Side-chain replacements in a minibinder against a pentapeptide repeat protein

The target is a pentapeptide repeat domain protein from cyanobacteria (Cyanophyceae), and the sequence used here may be a single domain of it.

Target sequence: MSKKLVDASELLNRYAAGERDFSNIYIEGSDELASTNLSGIILNGAVVAEMLLDNINLSASKLRETDFGQASLYGANLCGVDLTRANLRYAVLDSANLSDACLVDAHLKGASMGNVNFTRCNLSGAKLSENPWFEGAIFCNTTMPDGSIRTNNT

Starting minibinder, 71 residues: MLKVVEFPEEGMTILFYKSPDGKYKAHVDTDKYPSKLYNLKAIKKEENSVTFQFLDLLVKFEGKKVTVKKA

In silico complex, binder last:
Amino acid sequence: MSKKLVDASELLNRYAAGERDFSNIYIEGSDELASTNLSGIILNGAVVAEMLLDNINLSASKLRETDFGQASLYGANLCGVDLTRANLRYAVLDSANLSDACLVDAHLKGASMGNVNFTRCNLSGAKLSENPWFEGAIFCNTTMPDGSIRTNNT
Amino acid sequence: MLKVVEFPEEGMTILFYKSPDGKYKAHVDTDKYPSKLYNLKAIKKEENSVTFQFLDLLVKFEGKKVTVKKA
């Protein structure tokens, strides 16, 4: 069954009208969602691949199994999001805030993650590149892919 | 906008993108050595495009498009 196609501008109008559940849609767009506030949105199973989402506010959103492949989330507010099993392959996450986020079993191969805030983030089972780019990232009470806890803000 | 270029025989992928602060980046992901993020320096600037050389690649950012070809 194919996902329902929703234009990004229409999604913004429906969100502004109070709608929050956009599960299993295919978002059609390019940069229309950048710098917008979509906090608390439910996008479980949605496709948002290859879009420019720089500085988007997705805090406290439900993003389980969401496809962000090759999307830019540069500087995004992802505080407290649920990204369980999300596809973030080749995504740009530089400068994103992932504090308190759940990335259990997420797919992160090829993602750029410089200067990310991983404070209290759960990365258990996440699939990373063999040698991921983490320069400048903050680890504080962060659950790493192997389940170990990392803190390096001293 | 971004562009992914794959070199499967070398186990390497390069992601070219423009960051919101106006800088142009190449993220090199490889099986063999640490991933690295490079700031690109323009070899040509025009009113509607910027061209970079990275390795043996010419990378042109023009409007919403990124094109890559061998130099």

The site spans a series of target loops. It offers the aromatic rings of Tyr74, Tyr90 and Trp133, the aliphatic side chains of Leu52 and Val92, and polar or charged groups including Gln70, Asp94, Lys109, Ser112 and Asn131. The binder meets it with four strands and several loops. All structures and binding effects described here come from computation, and none has been measured. Each variant is made from the best design so far, called the incumbent, and compared with it.

Variant 1. P34F replaces a binder loop proline that only grazes target Asn131. The predicted binding outlook for P34F is negative. The variant cannot be placed on the target with confidence, and so marginal a contact explains little. Proline may matter more for the shape it imposes on the loop.

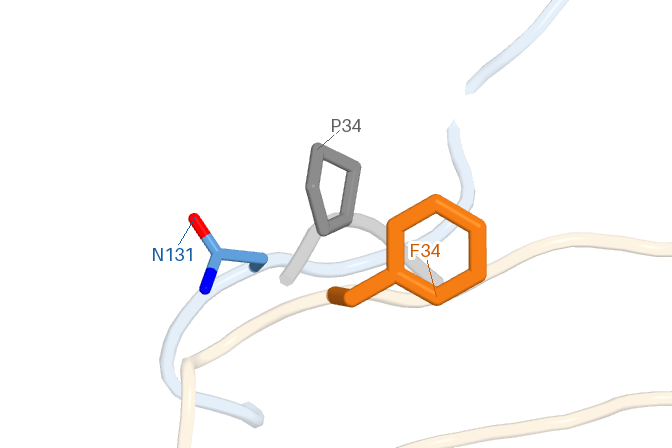
P34F near target Asn131, overlaid on the earlier design's pose, with the old side chain in gray, the new one in orange and the target in blue. Only one of the repeated predictions is pictured each time, with dashes for its possible hydrogen bonds; the text follows the consensus of the predictions, so the two can differ.

Variant 2. M1I changes the binder's first residue, a loop methionine in glancing contact with target Leu52. The M1I variant is expected to lose affinity for the target. Its bound position is uncertain, but a stiffer, branched isoleucine may adapt to this spot less readily than flexible methionine.

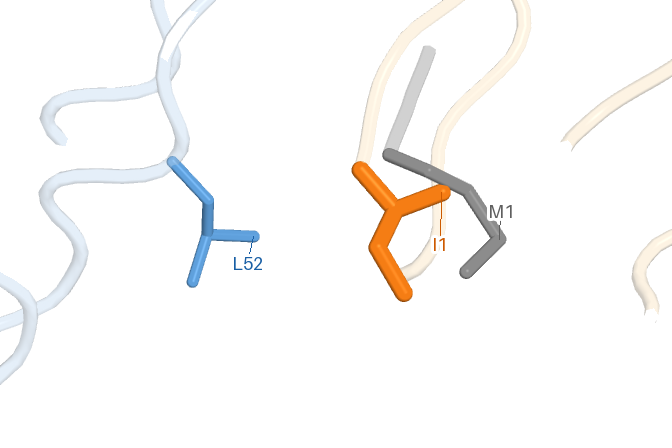
M1I beside target Leu52.

Variant 3. L15A shortens a leucine on binder strand 2 that rests against target Val92. The prediction for L15A is a worse binder. No dependable model of the complex emerges. Alanine's methyl group probably falls short of the valine, giving up hydrophobic packing.

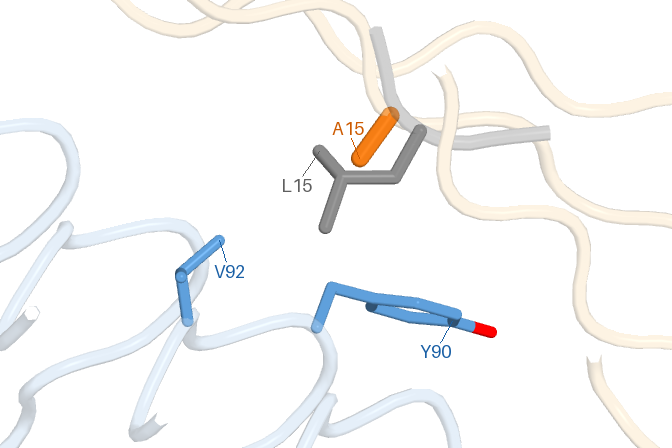
L15A with target Tyr90 and Val92.

Variant 4. L37N puts an amide in place of a leucine on binder strand 4 that lies against target Trp133. The short version for L37N is better predicted binding, and it becomes the incumbent. Asn37 keeps the tryptophan contact and adds a hydrogen bond to target Ser112. Binder His27 shifts its hydrogen bond from the backbone of target Gly110 to that of Ala111, against which it also settles, and binder Glu6 gains a hydrogen bond to target Tyr90. Asparagine seems to suit a patch where a hydroxyl adjoins a ring.

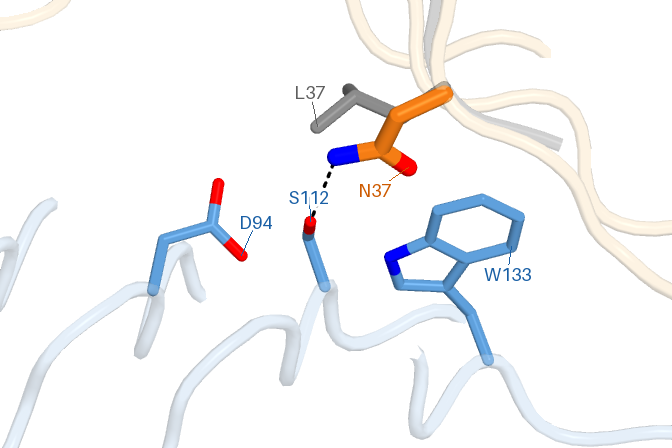
L37N among target Asp94, Ser112 and Trp133.

Variant 5. T13S removes a methyl group from a threonine on binder strand 2 that contacts target Tyr90. For the modelled complex, T13S is an affinity-enhancing change, and it is carried forward. Ser13 hardly reaches Tyr90, and binder Lys36 loses its contact with target Trp133. These reduced contacts do not explain the gain, although a smaller residue might ease crowding around the tyrosine.

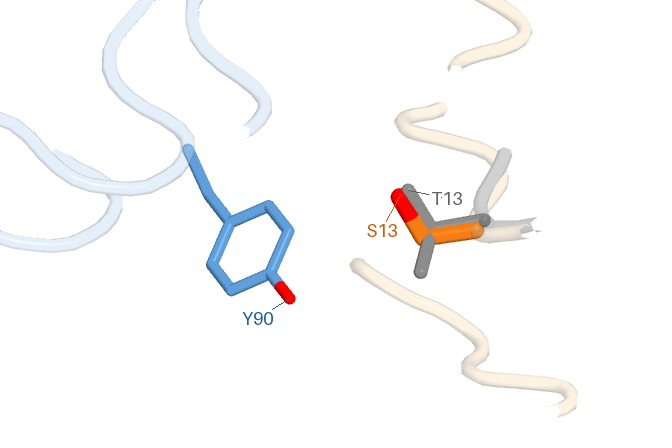
T13S beside target Tyr90.

Variant 6. P20S replaces a binder loop proline nestled against target Asp54 and Tyr74. The computed effect of P20S on binding is strongly detrimental. The new contacts cannot be assigned reliably. Serine presumably gives up both the nonpolar ring that meets the tyrosine and the backbone restraint that holds the loop in place.

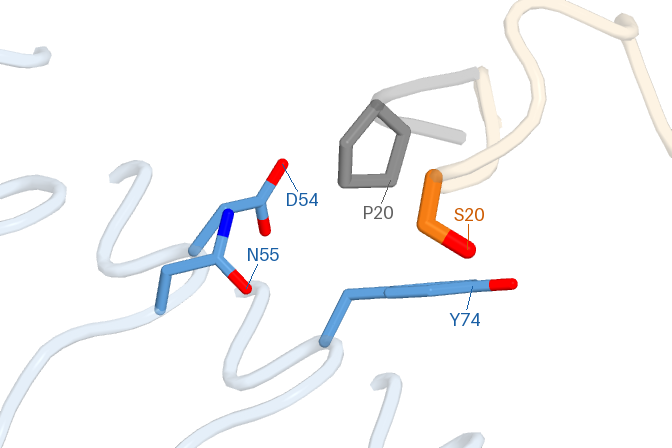
P20S overlaid on the earlier design's pose, with target Asp54, Asn55 and Tyr74.

Variant 7. L2F introduces an aromatic ring on binder strand 1, where leucine fits against target Gln70, Ala71 and Ser72. The predicted binding outlook for L2F is strongly negative. No convincing bound arrangement is found, and the larger, rigid ring may simply not fit the space that leucine fills.

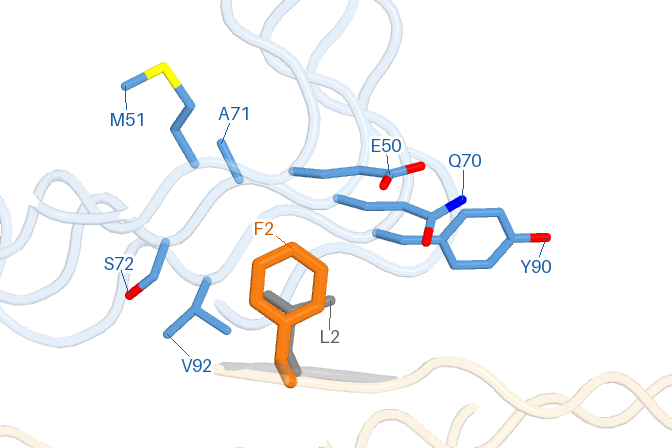
L2F with target residues including Gln70, Ala71, Ser72 and Tyr90.

Variant 8. V4T exchanges a methyl for a hydroxyl on binder strand 1, where valine touches target Gln70 and Tyr90. The V4T variant is predicted to lose a great deal of affinity. Its placement on the target is unresolved. Because threonine nearly matches valine in shape, the likely cost is a polar group in a contact that favors hydrocarbon.

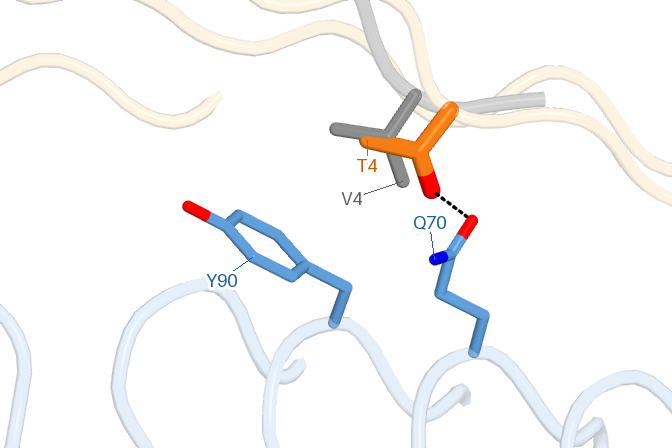
V4T with target Gln70 and Tyr90.

Variant 9. Y17I replaces a tyrosine on binder strand 2 that leans on target Val92 and forms hydrogen bonds with target Asp94 and Ser112. Y17I is modelled as a much worse binder. The complex is too uncertain to inspect, but isoleucine has neither the reach nor the hydroxyl for those bonds, which plausibly accounts for the loss.

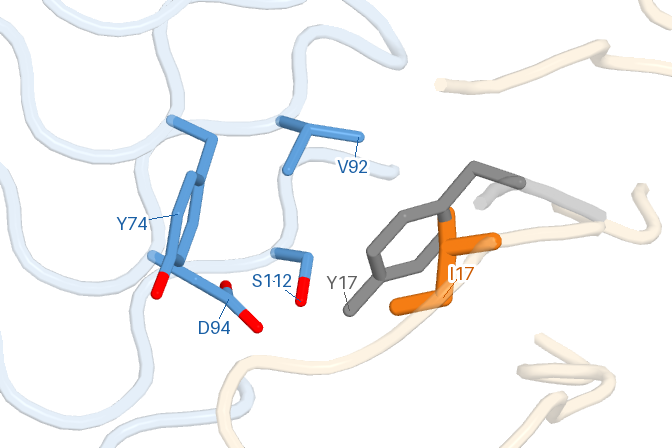
Y17I among target Tyr74, Val92, Asp94 and Ser112.

Variant 10. D29N neutralizes an aspartate on binder strand 3 that forms a salt bridge with target Lys109, touches Gly110 and hydrogen-bonds to Ser129. In short, D29N is expected to bind far more weakly. It yields no trustworthy bound structure. Asparagine preserves size and can still form hydrogen bonds, so the negative charge facing Lys109 appears to be the important feature.

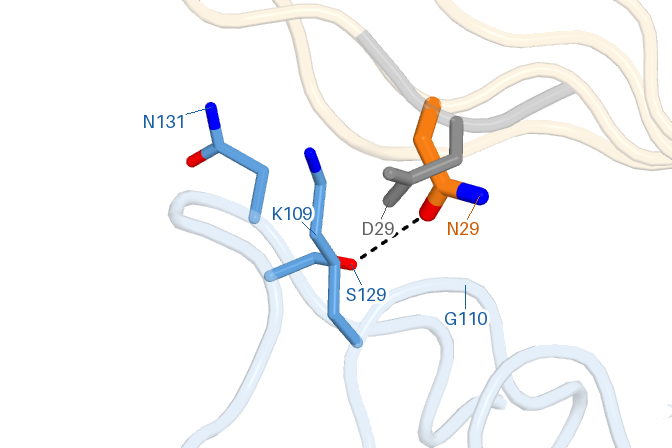
D29N with target Lys109, Gly110, Ser129 and Asn131.

Variant 11. L2Y places tyrosine at the binder leucine that meets target Gln70, Ala71 and Ser72. For the modelled complex, L2Y is a strongly affinity-reducing change. As with phenylalanine, the binding geometry remains undefined. The hydroxyl offers no evident rescue, which suggests that aromatic bulk is the shared difficulty.

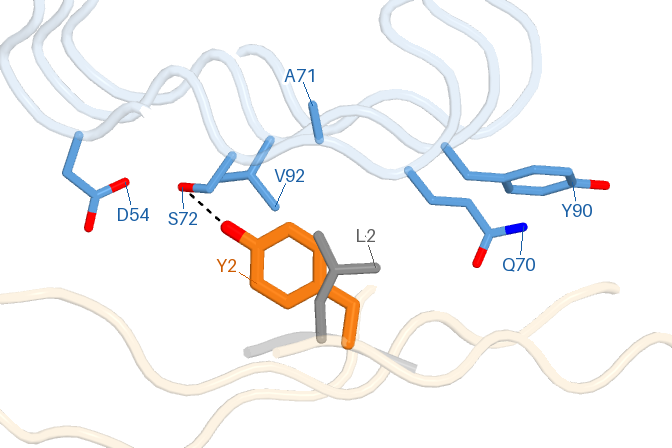
L2Y with target residues including Asp54, Gln70, Ala71 and Ser72.

Variant 12. S19T adds a methyl group to a serine on binder strand 2 that sits against target Tyr74. The computed effect of S19T on binding is favorable, and the replacement joins the incumbent. Thr19 meets the same tyrosine and gains no new partner. The methyl may cover the ring more fully, or threonine's preference for strands may steady the backbone.

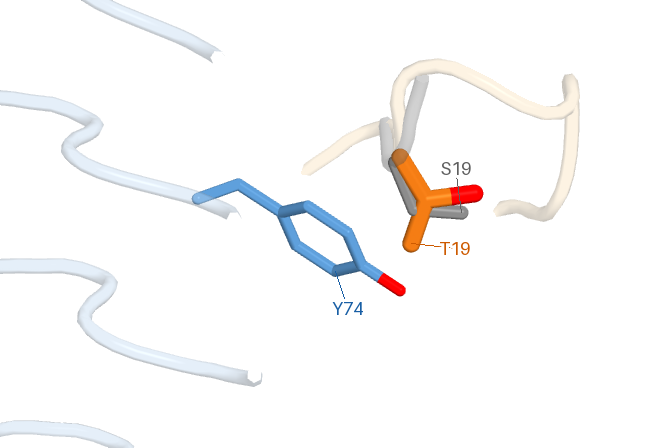
S19T beside target Tyr74.

Variant 13. S13Y puts a large ring on binder strand 2, where serine just brushes target Tyr90. The predicted binding outlook for S13Y is negative, so serine stays. Tyr13 presses against target Tyr90 and Lys109, but binder Asp29 loses its salt bridge to Lys109, and binder Thr30 its backbone hydrogen bond to target Asn131. The added packing seems to displace more valuable polar contacts.

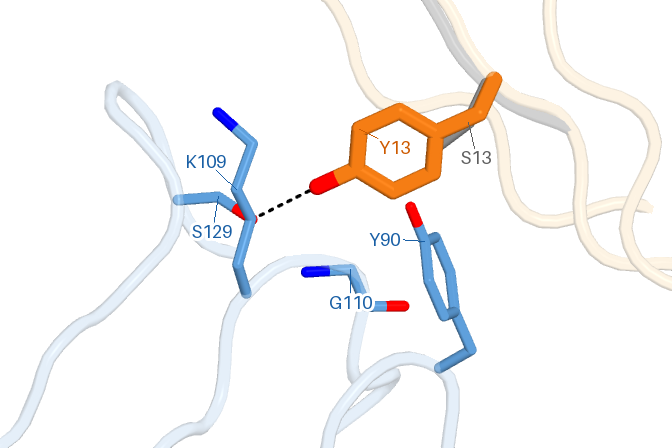
S13Y among target Tyr90, Lys109, Gly110 and Ser129.

Variant 14. E6A truncates the glutamate on binder strand 1 that hydrogen-bonds to target Tyr90. The E6A variant is expected to lose much of the incumbent's affinity. No reliable docking arrangement results. Alanine cannot accept a side-chain hydrogen bond from the tyrosine hydroxyl, so the strand probably loses a tether.

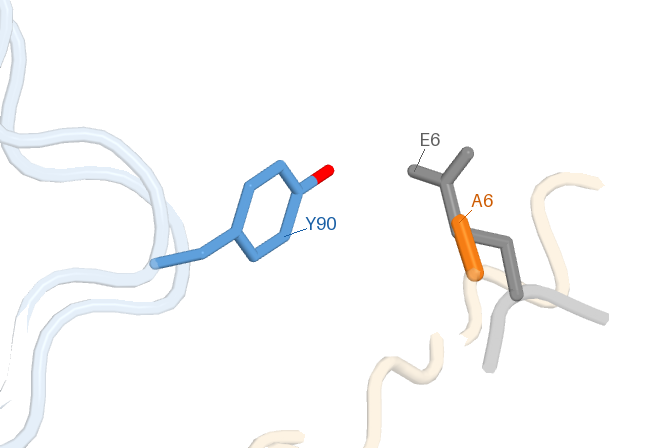
E6A beside target Tyr90.

Variant 15. V4M substitutes a longer, unbranched side chain for the binder valine contacting target Gln70 and Tyr90. The prediction for V4M is a much worse binder. Met4 retains both partners, yet binder Thr30 and Tyr33 lose their backbone hydrogen bonds to target Asn131, and binder Lys64 loses its hydrogen bond to target Ser30. The extra length may shift how the whole binder is seated.

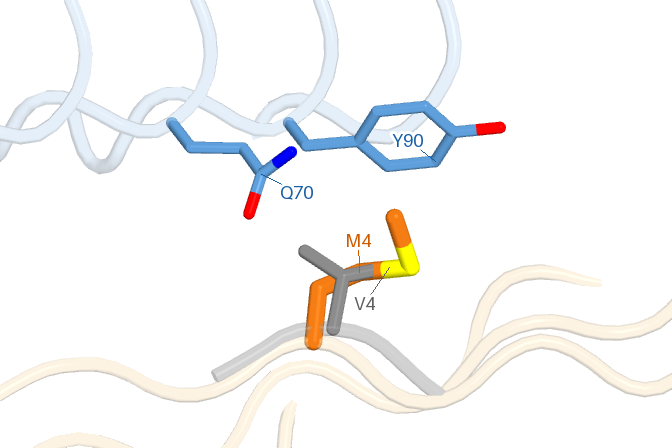
V4M with target Gln70 and Tyr90.

Variant 16. T30S trims a threonine on binder strand 3 whose backbone hydrogen-bonds to target Asn131. The short version for T30S is better predicted binding, and it is retained. The backbone bond persists, while binder Glu6 gains packing against target Tyr90 and binder Asp31 against target Glu130. The benefit appears indirect, perhaps because removing the methyl lets the binder settle closer.

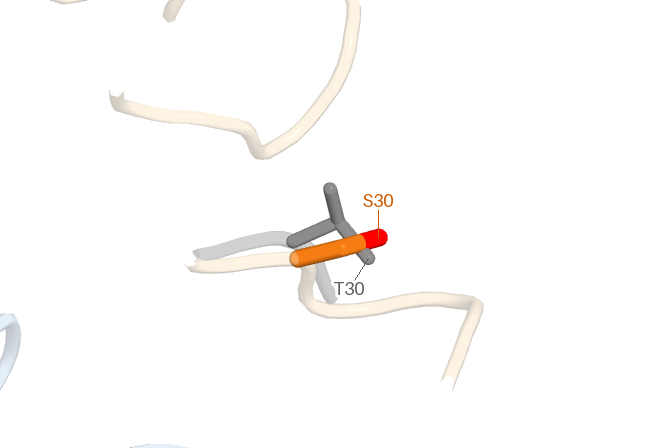
T30S on the binder, with no target residue near enough to be drawn.

Variant 17. Y17I is made again, now alongside binder Thr19 and Ser30, with the tyrosine still touching target Val92 and hydrogen-bonding to Asp94 and Ser112. For the modelled complex, Y17I is a strongly affinity-reducing change. Once more no secure placement is found, suggesting that the gains elsewhere cannot make up for the tyrosine's ring and hydroxyl.

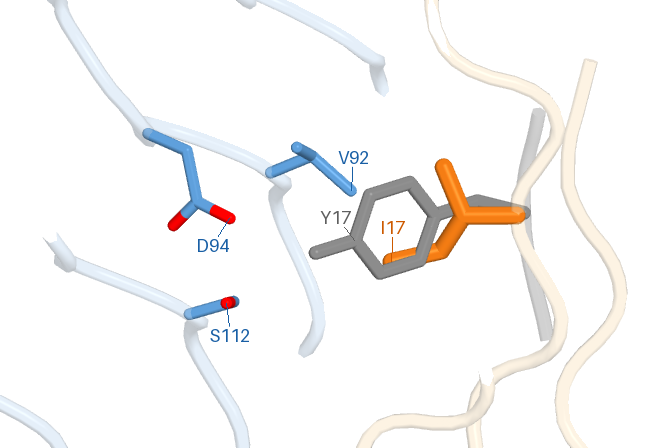
Y17I with target Val92, Asp94 and Ser112.

The best design overall is variant 16, which carries T13S/S19T/T30S/L37N. It is predicted to bind far better than the starting design, and its interface is modelled with confidence.

Final sequence: MLKVVEFPEEGMSILFYKTPDGKYKAHVDSDKYPSKNYNLKAIKKEENSVTFQFLDLLVKFEGKKVTVKKA

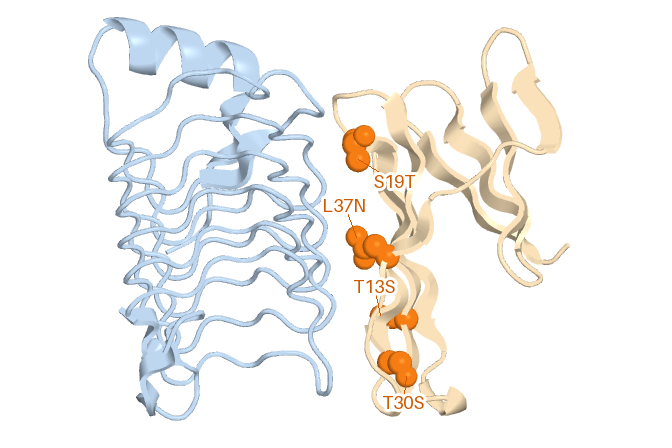
The final complex, with the target in pale blue, the binder in pale orange and the side chains that differ from the start as orange spheres.

Against this target, the predictions favor closely sized nonpolar side chains supported by specific polar partners. Binder Leu2 fits against target Gln70 and Ser72, Val4 against Gln70 and Tyr90, Leu15 against Val92, and Pro20 against Asp54 and Tyr74. The main polar anchors appear to be binder Glu6 for target Tyr90, Tyr17 for Asp94 and Ser112, and a charged Asp29 for Lys109. Modest polar residues are preferred elsewhere on the binder: serine at 13 and 30, threonine at 19 against target Tyr74, and asparagine at 37 to engage both target Ser112 and Trp133.

The predictions disfavor aromatic rings at binder positions 2 and 13, added polarity or length at 4, truncation at 6 or 15, and loss of the tyrosine at 17 or the charge at 29. They also favor keeping binder Met1, Pro20 and Pro34, and avoiding any added bulk that costs the backbone hydrogen bonds to target Asn131.